Student: What are the target and the starting design, and how do they sit together?

Tutor: The target is a Rieske 2Fe-2S domain-containing protein from Betaproteobacteria, and the binder is a nanobody, numbered sequentially along its chain. All structures and outcomes here are computed, not measured.

Student: For reference, the target sequence is: MPWKKVCSLNDLEKDQIAEFDVQGVLVAVVRGENQPVVIPPMCPHLEEPLCEGVCDGRTLTCHKHLWQWDLETGNPMGLAQKPLKRYDSKVEGDTLFALIDQEILYDYE

The starting nanobody is: DVQLVESGGGLVQPGGSLRLSCAASESFFKGYIMAWYRQGPGEQRELVAVINDDGDTLYADSVKGRFTISRDNAKNMVYLLMSNLRPEDTAVYYCNRGFYGPWGQGTQVTVSS

The two are predicted to dock like this:
Amino acid sequence: MPWKKVCSLNDLEKDQIAEFDVQGVLVAVVRGENQPVVIPPMCPHLEEPLCEGVCDGRTLTCHKHLWQWDLETGNPMGLAQKPLKRYDSKVEGDTLFALIDQEILYDYE
Amino acid sequence: DVQLVESGGGLVQPGGSLRLSCAASESFFKGYIMAWYRQGPGEQRELVAVINDDGDTLYADSVKGRFTISRDNAKNMVYLLMSNLRPEDTAVYYCNRGFYGPWGQGTQVTVSS
């Protein structure tokens, strides 16, 4: 079972977007107002890092073209035309784990 | 090593206007999304407005139509023009490049009769 430690929640502030190398797979973590969300580090639209964007608690906004997603569902909002893919995650104590079998990638064509 | 400084806050009556400024170093500013946040008394810091490098903007619903964010990429400046101010706009206002970066000391805006 490929549950892997991503980070300690004590290392993240609310609305922070941070990148972590999880055994060779780069992910981003967004700590909104609910459970942390573990996502591929690049925007679904273009290869732009999501950690340079913003979170307002519920909505992630990419820095380049302001595509937005609901963090809880991955559903596109506003201008976004592709969903935000997410890794399954769980918290045990203060530690965030993610189910990382293979790296999730987007097709940018 | 100071990467950004907010200014322009003050005491203003309801219905008044203020223009906040954010001066940033080139390395902190160039190419990045910039944003204004605010933190009212006893409240969490909340996002107010964002502007990307190309000048596209988004606003929190509570300030749409009253606030305007802008940037001057040549001077590494971000501005927040606040109009029709209300008592609930009272807060310390912070400028940043997205959330994860050093926070300045902010600039206090107080809207009171």
């Amino acid at each position: 079972m490929p549950w892997k430690k991503v980070c300690s929640l004590n290392d993240l502030e609310k609305d922070q977007i941070a990148e972590f190398d999880v055994q060779g797979v780069l992910v981003a973590v967004v700590r909104g107002e609910n459970q942390p969300v573990v996502i591929p580090p690049m925007c679904p639209h273009l290869e732009e890092p999501l950690c340079e964007g913003v979170c307002d608690g519920r909505t992630l906004t990419c820095h380049k073209h302001l595509w937005q997603w609901d963090l809880e569902t991955g559903n596109p909002m506003g201008l976004a035309q592709k969903p935000l893919k997410r890794y399954d995650s769980k918290v045990e104590g203060d530690t965030l784990f993610a189910l990382i079998d293979q790296e999730i990638l987007y097709d940018y064509e | 090593d100071v990467q950004l400084v907010e200014s322009g806050g003050g005491l203003v009556q309801p219905g008044g206007s203020l223009r906040l400024s954010c001066a940033a170093s080139e390395s902190f500013f160039k190419g990045y999304i910039m944003a204004w946040y605010r933190q009212g008394p006893g409240e969490q810091r909340e996002l107010v407005a964002v502007i990307n490098d190309d000048g596209d903007t988004l606003y929190a619903d509570s300030v749409k139509g009253r606030f305007t964010i802008s940037r001057d990429n040549a001077k590494n400046m971000v501005y927040l023009l606040m109009s029709n101010l209300r008592p609930e706009d009272t807060a310390v206002y912070y400028c940043n490049r997205g959330f994860y970066g050093p926070w300045g000391q902010g600039t206090q805006v107080t809207v009171s009769s």

Tutor: In CDR1, Tyr32 rests on target Glu52 and Ile33 on His63. In CDR2, Val50 meets target Val54, Asn52 hydrogen-bonds to the Lys64 backbone, Asp56 touches Leu66, and Leu58 touches Leu66 and Gln68. Phe99 in CDR3 lies against target Glu13, Asp15 and Gln16. From the framework, Gln44 reaches target Lys14, and Leu47 covers target Val54 and Asp56.

Student: I'm tempted to drop Ile33→Val with Val50→Ile, at the contacts with target His63 and Val54. Would I miss a better binder?

Tutor: No, predicted binding declines. Val33 still meets His63, and Ile50 adds target Thr61, but that extra contact brings no net benefit. The start remains the working design.

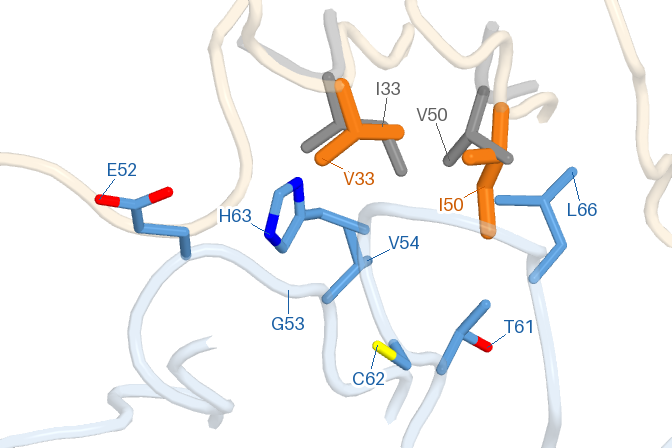
Ile33→Val and Val50→Ile near target Val54, Thr61 and His63, with old side chains gray, new ones orange and target residues blue. Here and below, any dashes link polar atoms that lie close in one sampled model; only those that persist from model to model count as bonds in the text.

Student: What does Tyr32→Asn with Ile33→His do to the interaction? The originals touch target Glu52 and His63.

Tutor: It loosens sharply in the prediction, with no reliable pose. Making two neighboring side chains more polar may undermine packing, though either substitution could be responsible.

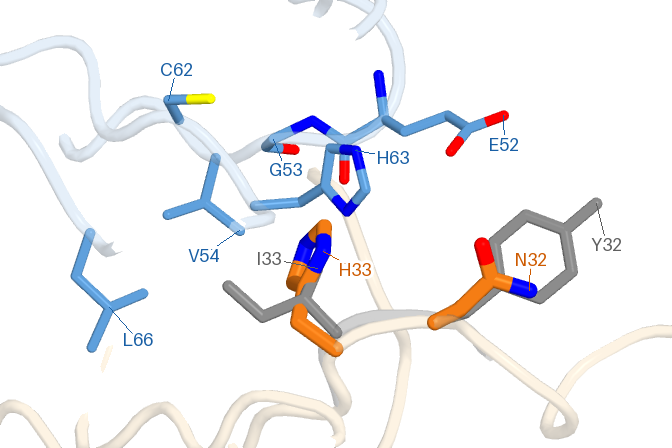
Tyr32→Asn and Ile33→His, overlaid on the earlier pose near target Glu52 and His63.

Student: Consider Leu58→Ile with Phe99→Asn. Leu58 touches target Leu66 and Gln68, and Phe99 touches Glu13, Asp15 and Gln16. Does binding rise, fall or hold?

Tutor: It is predicted to rise, making this the working design. Ile58 keeps both partners, while Asn99 only grazes Gln16. A small amide may suit that polar, acidic patch better than a phenyl ring, but neither substitution can take sole credit.

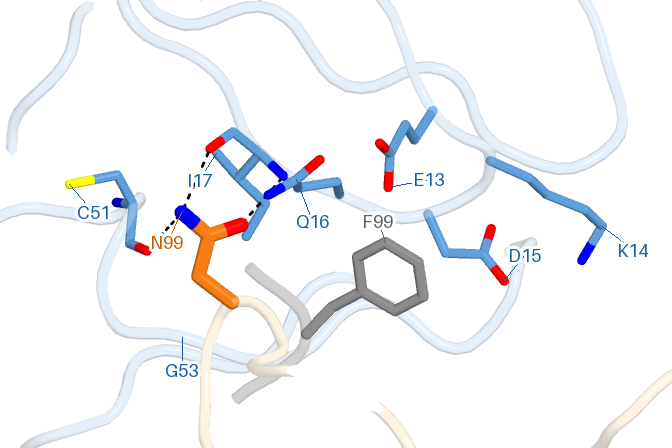
Phe99→Asn near target Glu13, Asp15, Gln16 and Ile17.

Student: Binder Tyr100 only brushes target Gln16. Would skipping Tyr100→Ser cost me a better binder?

Tutor: No, predicted binding is about the same. Serine sits more closely against Gln16, and the ring seems dispensable. The working design keeps Tyr100.

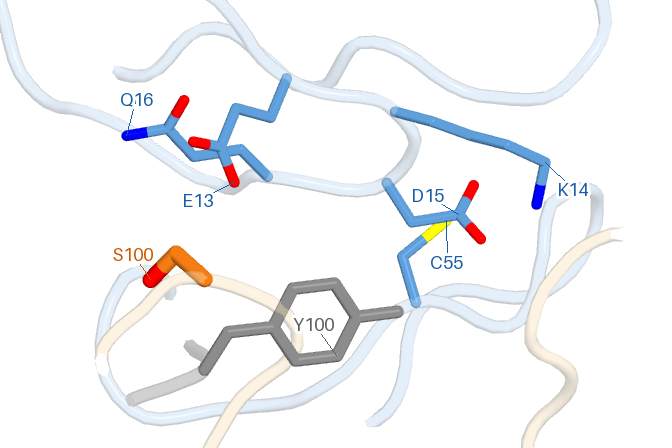
Tyr100→Ser near target Asp15 and Gln16.

Student: Binder Asn52 bonds to the target's Lys64 backbone and now touches Leu66. What does Asn52→Glu do to the interaction?

Tutor: It loosens greatly in the model, which finds no convincing placement. Glutamate is longer and lacks the amide's hydrogen-bond donor, so it probably cannot reproduce the backbone bond.

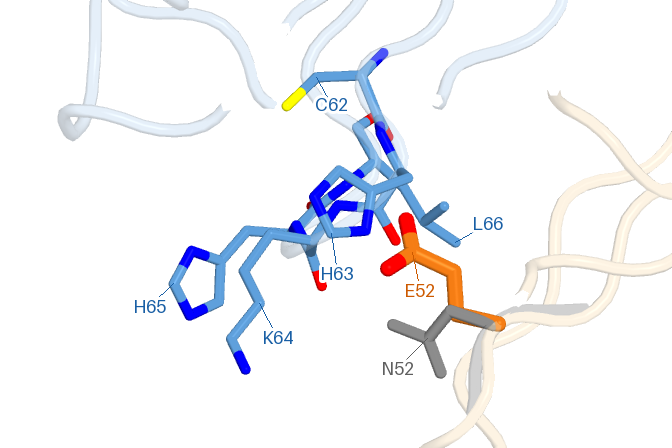
Asn52→Glu, overlaid on the earlier pose near target Lys64 and Leu66.

Student: Take binder Asp56→Ile, where aspartate now just skims target Leu66. Does it raise, lower or preserve binding?

Tutor: It lowers predicted binding steeply, although isoleucine nestles against Leu66. The contacts don't explain this; perhaps a branched hydrocarbon suits the binder's loop poorly.

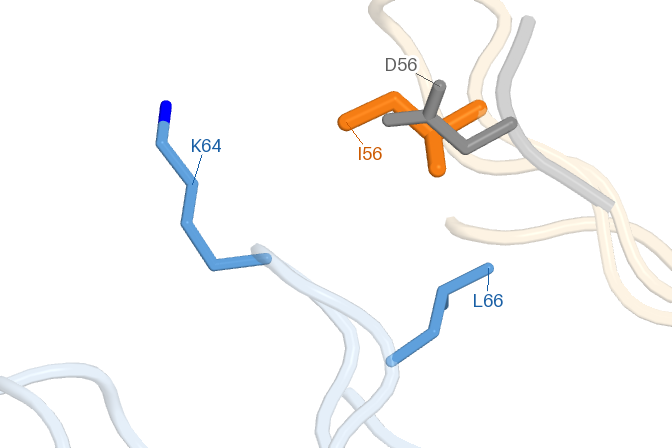
Asp56→Ile near target Lys64 and Leu66.

Student: Suppose I leave out Asn52→Asp, again at the contact with target Lys64 and Leu66. Am I overlooking an improvement?

Tutor: No, expected binding falls a long way. Aspartate keeps the Leu66 contact but loses the backbone bond. Since it nearly matches asparagine in shape, the missing donor or added charge is the likely cause.

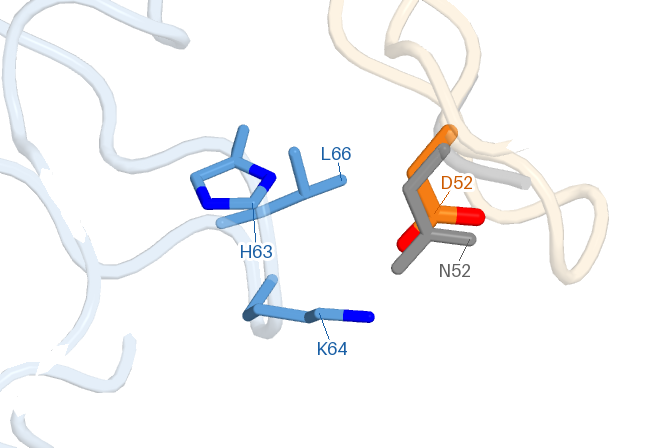
Asn52→Asp near target His63, Lys64 and Leu66.

Student: How does Asn52→Tyr affect the interaction, replacing that same link to target Lys64 and Leu66?

Tutor: The modelled interaction is far looser, and the pose uncertain. Tyrosine can donate a hydrogen bond, but its hydroxyl probably extends too far to replace the short amide.

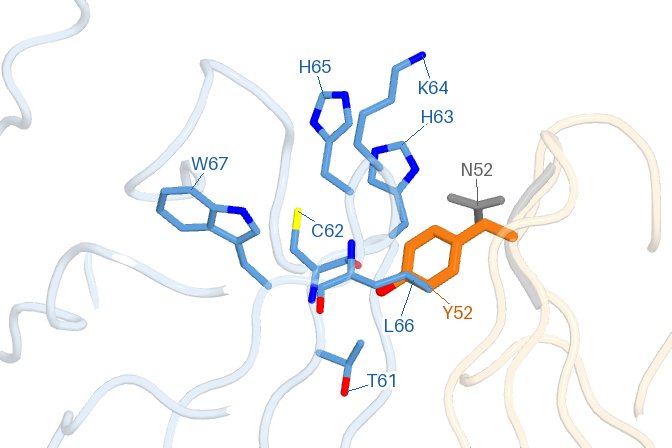
Asn52→Tyr, overlaid on the earlier pose near target Lys64, His65 and Leu66.

Student: Consider Ile33→Val alone, against target His63. Which way does binding go?

Tutor: Down, by the prediction. Valine still touches His63, and binder Asn99 gains a bond to the target's Asp15 backbone, yet having one carbon fewer probably leaves the packing less complete. This substitution may also account for the earlier decline alongside Val50→Ile.

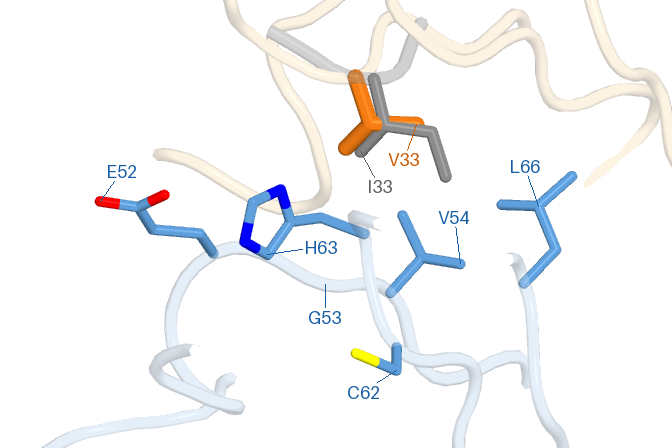
Ile33→Val near target Val54 and His63.

Student: Binder Asp56 and Tyr100 lightly touch target Leu66 and Gln16, respectively. If I drop Asp56→Glu with Tyr100→Ser, do I miss a better binder?

Tutor: No, computed binding hardly changes, so neither is carried forward. Glu56 brushes target Lys64, His65 and Leu66, and Ser100 rests on Gln16. Since serine alone is neutral, the longer acid appears tolerated too.

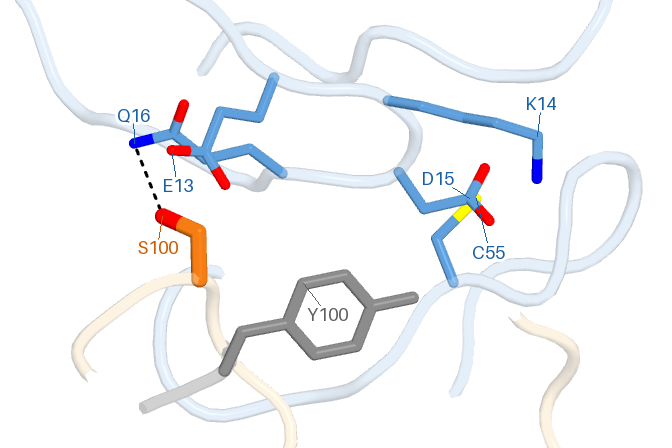
Tyr100→Ser near target Lys14, Asp15 and Gln16.

Student: What happens to the interaction with binder Asp56→Ser, at that faint contact with target Leu66?

Tutor: It is predicted to weaken severely, with no dependable pose. So slight a contact hardly explains that, but a small hydroxyl apparently cannot stand in for the acid.

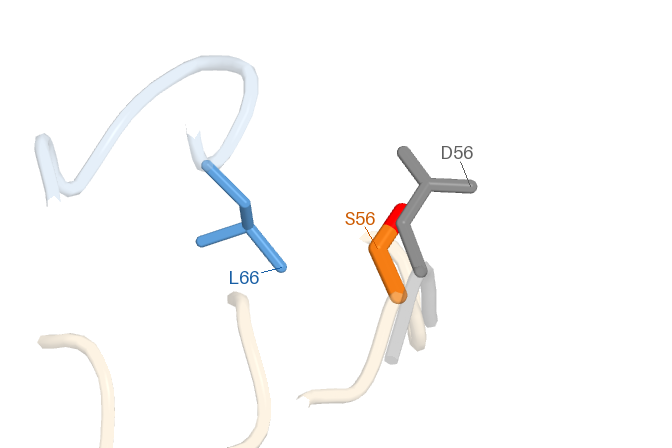
Asp56→Ser near target Leu66.

Student: Phe29, in CDR1, has no consistent target contact. Does Phe29→Ile raise, lower or preserve binding?

Tutor: It raises predicted binding and joins the working design. Isoleucine has no lasting target contact either, so any explanation is indirect. It might help position the loop carrying binder Tyr32 and Ile33.

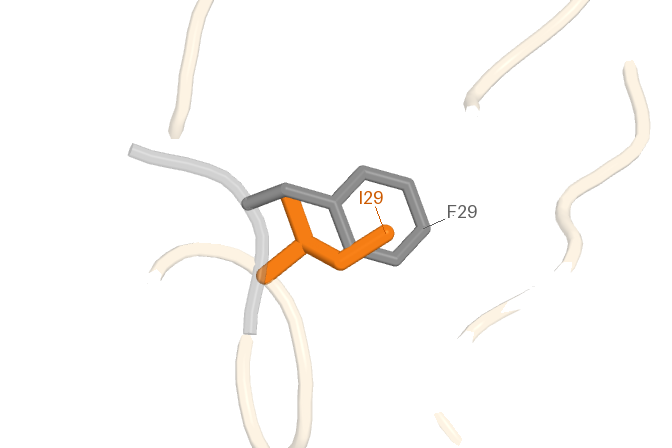
Phe29→Ile, with no target residue close enough to draw.

Student: Binder Ile33 now touches target Val54 as well as His63. Would discarding Ile33→Tyr mean missing a better binder?

Tutor: No, binding is expected to be much weaker, and no trustworthy pose emerges. The ring is probably too bulky for the space beside those residues.

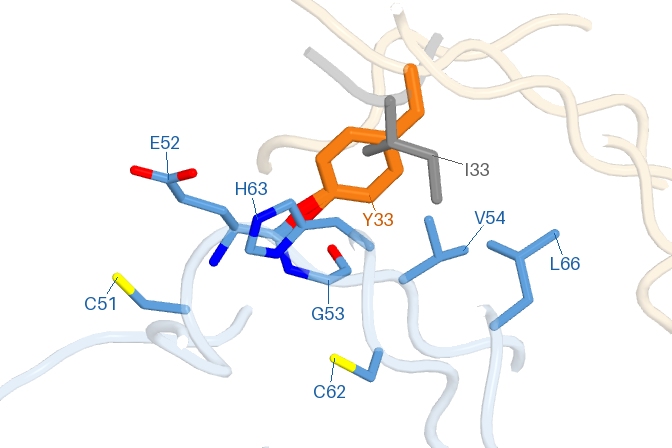
Ile33→Tyr near target Val54, His63 and Leu66.

Student: Tell me what Asn52→Leu does, in place of the amide that meets target Lys64 and Leu66.

Tutor: It greatly loosens the predicted interaction and leaves the placement in doubt. Leucine is roughly the same size, but its side chain cannot hydrogen-bond, which again points to the amide's importance.

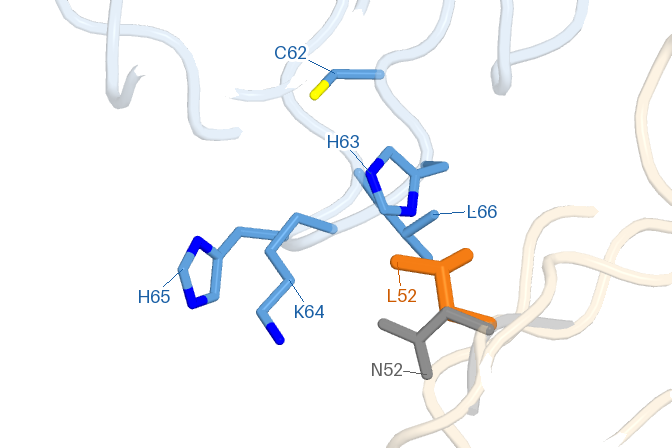
Asn52→Leu, overlaid on the earlier pose near target Lys64 and Leu66.

Student: Consider Asn99→Leu. In the working design, Asn99 bonds to the target's Asp15 backbone and lies against Gln16 and Ile17. Does binding rise, fall or hold?

Tutor: It falls sharply in the model. Leucine loses those contacts and merely grazes target Gly53. This patch seems to favor a hydrogen-bonding side chain, consistent with the earlier gain when phenylalanine was replaced.

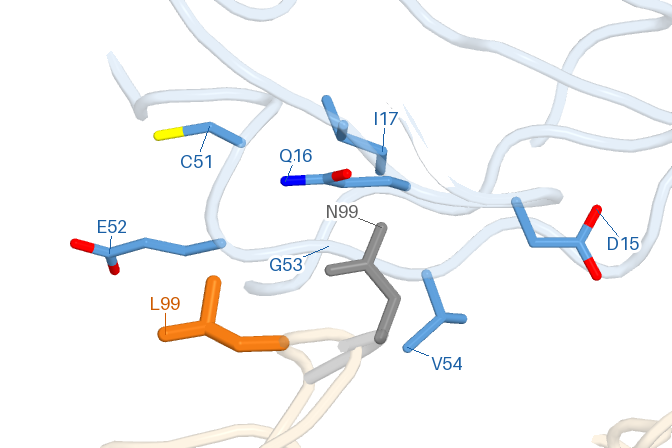
Asn99→Leu near target Asp15, Gln16, Ile17 and Gly53.

Student: I'm inclined to set aside Ile33→Leu, at the contact with target Val54 and His63. Would I lose a better binder?

Tutor: Yes, keep it; it is predicted to bind better and becomes the working design. Leucine retains only the His63 contact, so the gain may come from shape. It has isoleucine's volume but branches farther from the backbone.

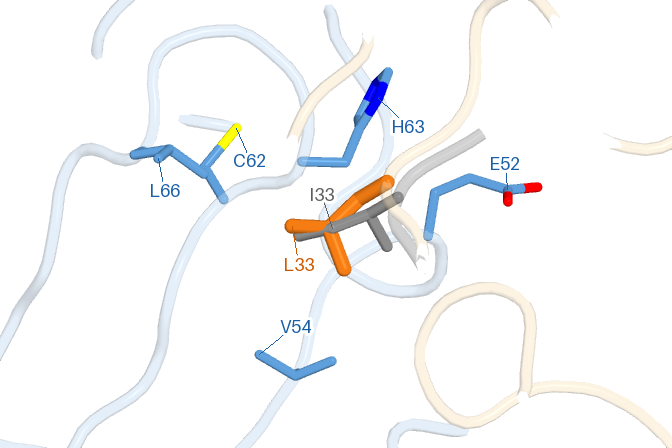
Ile33→Leu near target Val54 and His63.

Student: Binder Gly98 lies lightly against target Glu52, Gly53 and Val54. What does Gly98→Phe do to the interaction?

Tutor: It loosens drastically in the prediction, with no credible pose. Glycine probably lets CDR3 approach this stretch closely or bend as needed, and a phenyl ring could obstruct either.

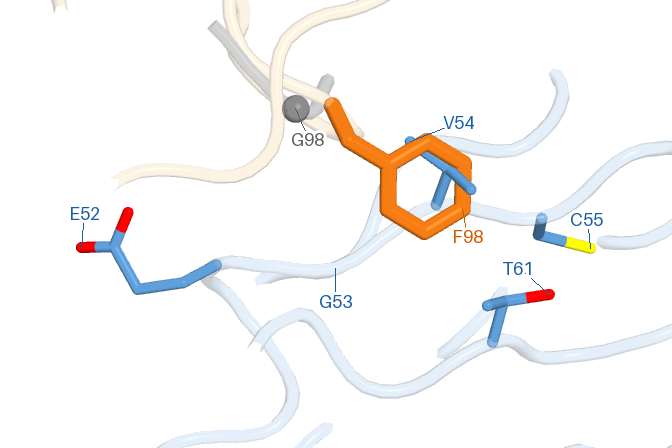
Gly98→Phe, overlaid on the earlier pose near target Glu52, Gly53 and Val54.

Student: And binder Asp56→Gln, where aspartate skims target Leu66? Is binding raised, lowered or preserved?

Tutor: Preserved, according to the model, so Asp56 stays. Glutamine brushes target Lys64, His65 and Leu66, as glutamate does. Negative charge therefore seems optional; the tolerated residues share a side-chain carbonyl that serine and isoleucine lack.

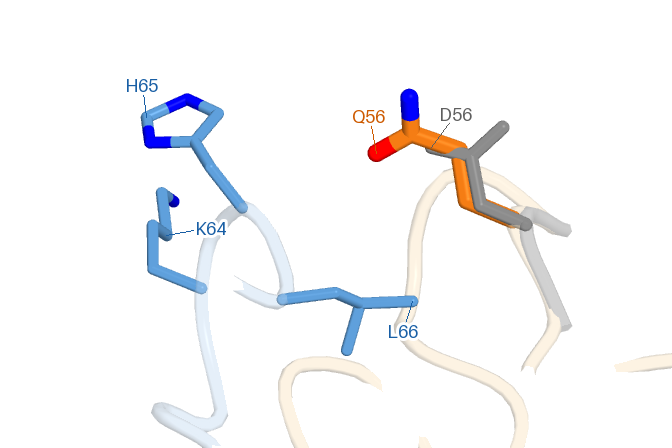
Asp56→Gln near target Lys64, His65 and Leu66.

Student: Which design comes out best overall?

Tutor: The one carrying Phe29→Ile, Ile33→Leu, Leu58→Ile and Phe99→Asn. It is predicted to bind far better than the start, with a confidently modelled interface.

Its sequence is: DVQLVESGGGLVQPGGSLRLSCAASESFIKGYLMAWYRQGPGEQRELVAVINDDGDTIYADSVKGRFTISRDNAKNMVYLLMSNLRPEDTAVYYCNRGNYGPWGQGTQVTVSS

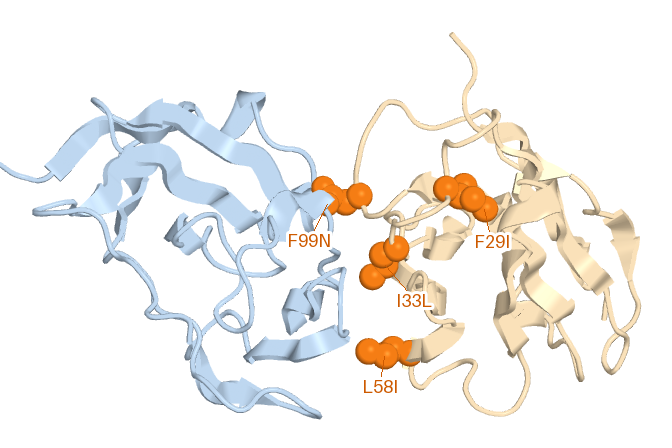
The final complex, with the target pale blue, the binder pale orange and side chains that differ from the start as orange spheres.

Student: So what does this target want from a binder?

Tutor: The predictions favor short amides that reach its backbone. Binder Asn52 bonds to target Lys64, and in the final design Asn99 bonds to target Ile17, Cys51 and Gly53, with a further backbone-to-backbone bond to Gly53.

Around those anchors, they favor medium aliphatic side chains, with Leu33 on target His63 and Ile58 on Leu66 and Gln68, though Ile58 is never assessed alone. Binder Tyr32, Gln44, Leu47 and Val50 complete the interface, their individual importance unresolved. Ile29 appears to help indirectly, binder position 56 accepts aspartate, glutamate or glutamine, and position 100 accepts tyrosine or serine.

On the binder, the predictions argue against acids, leucine or tyrosine at 52, leucine at 99, valine or tyrosine at 33, serine or isoleucine at 56, and a bulky ring in place of Gly98.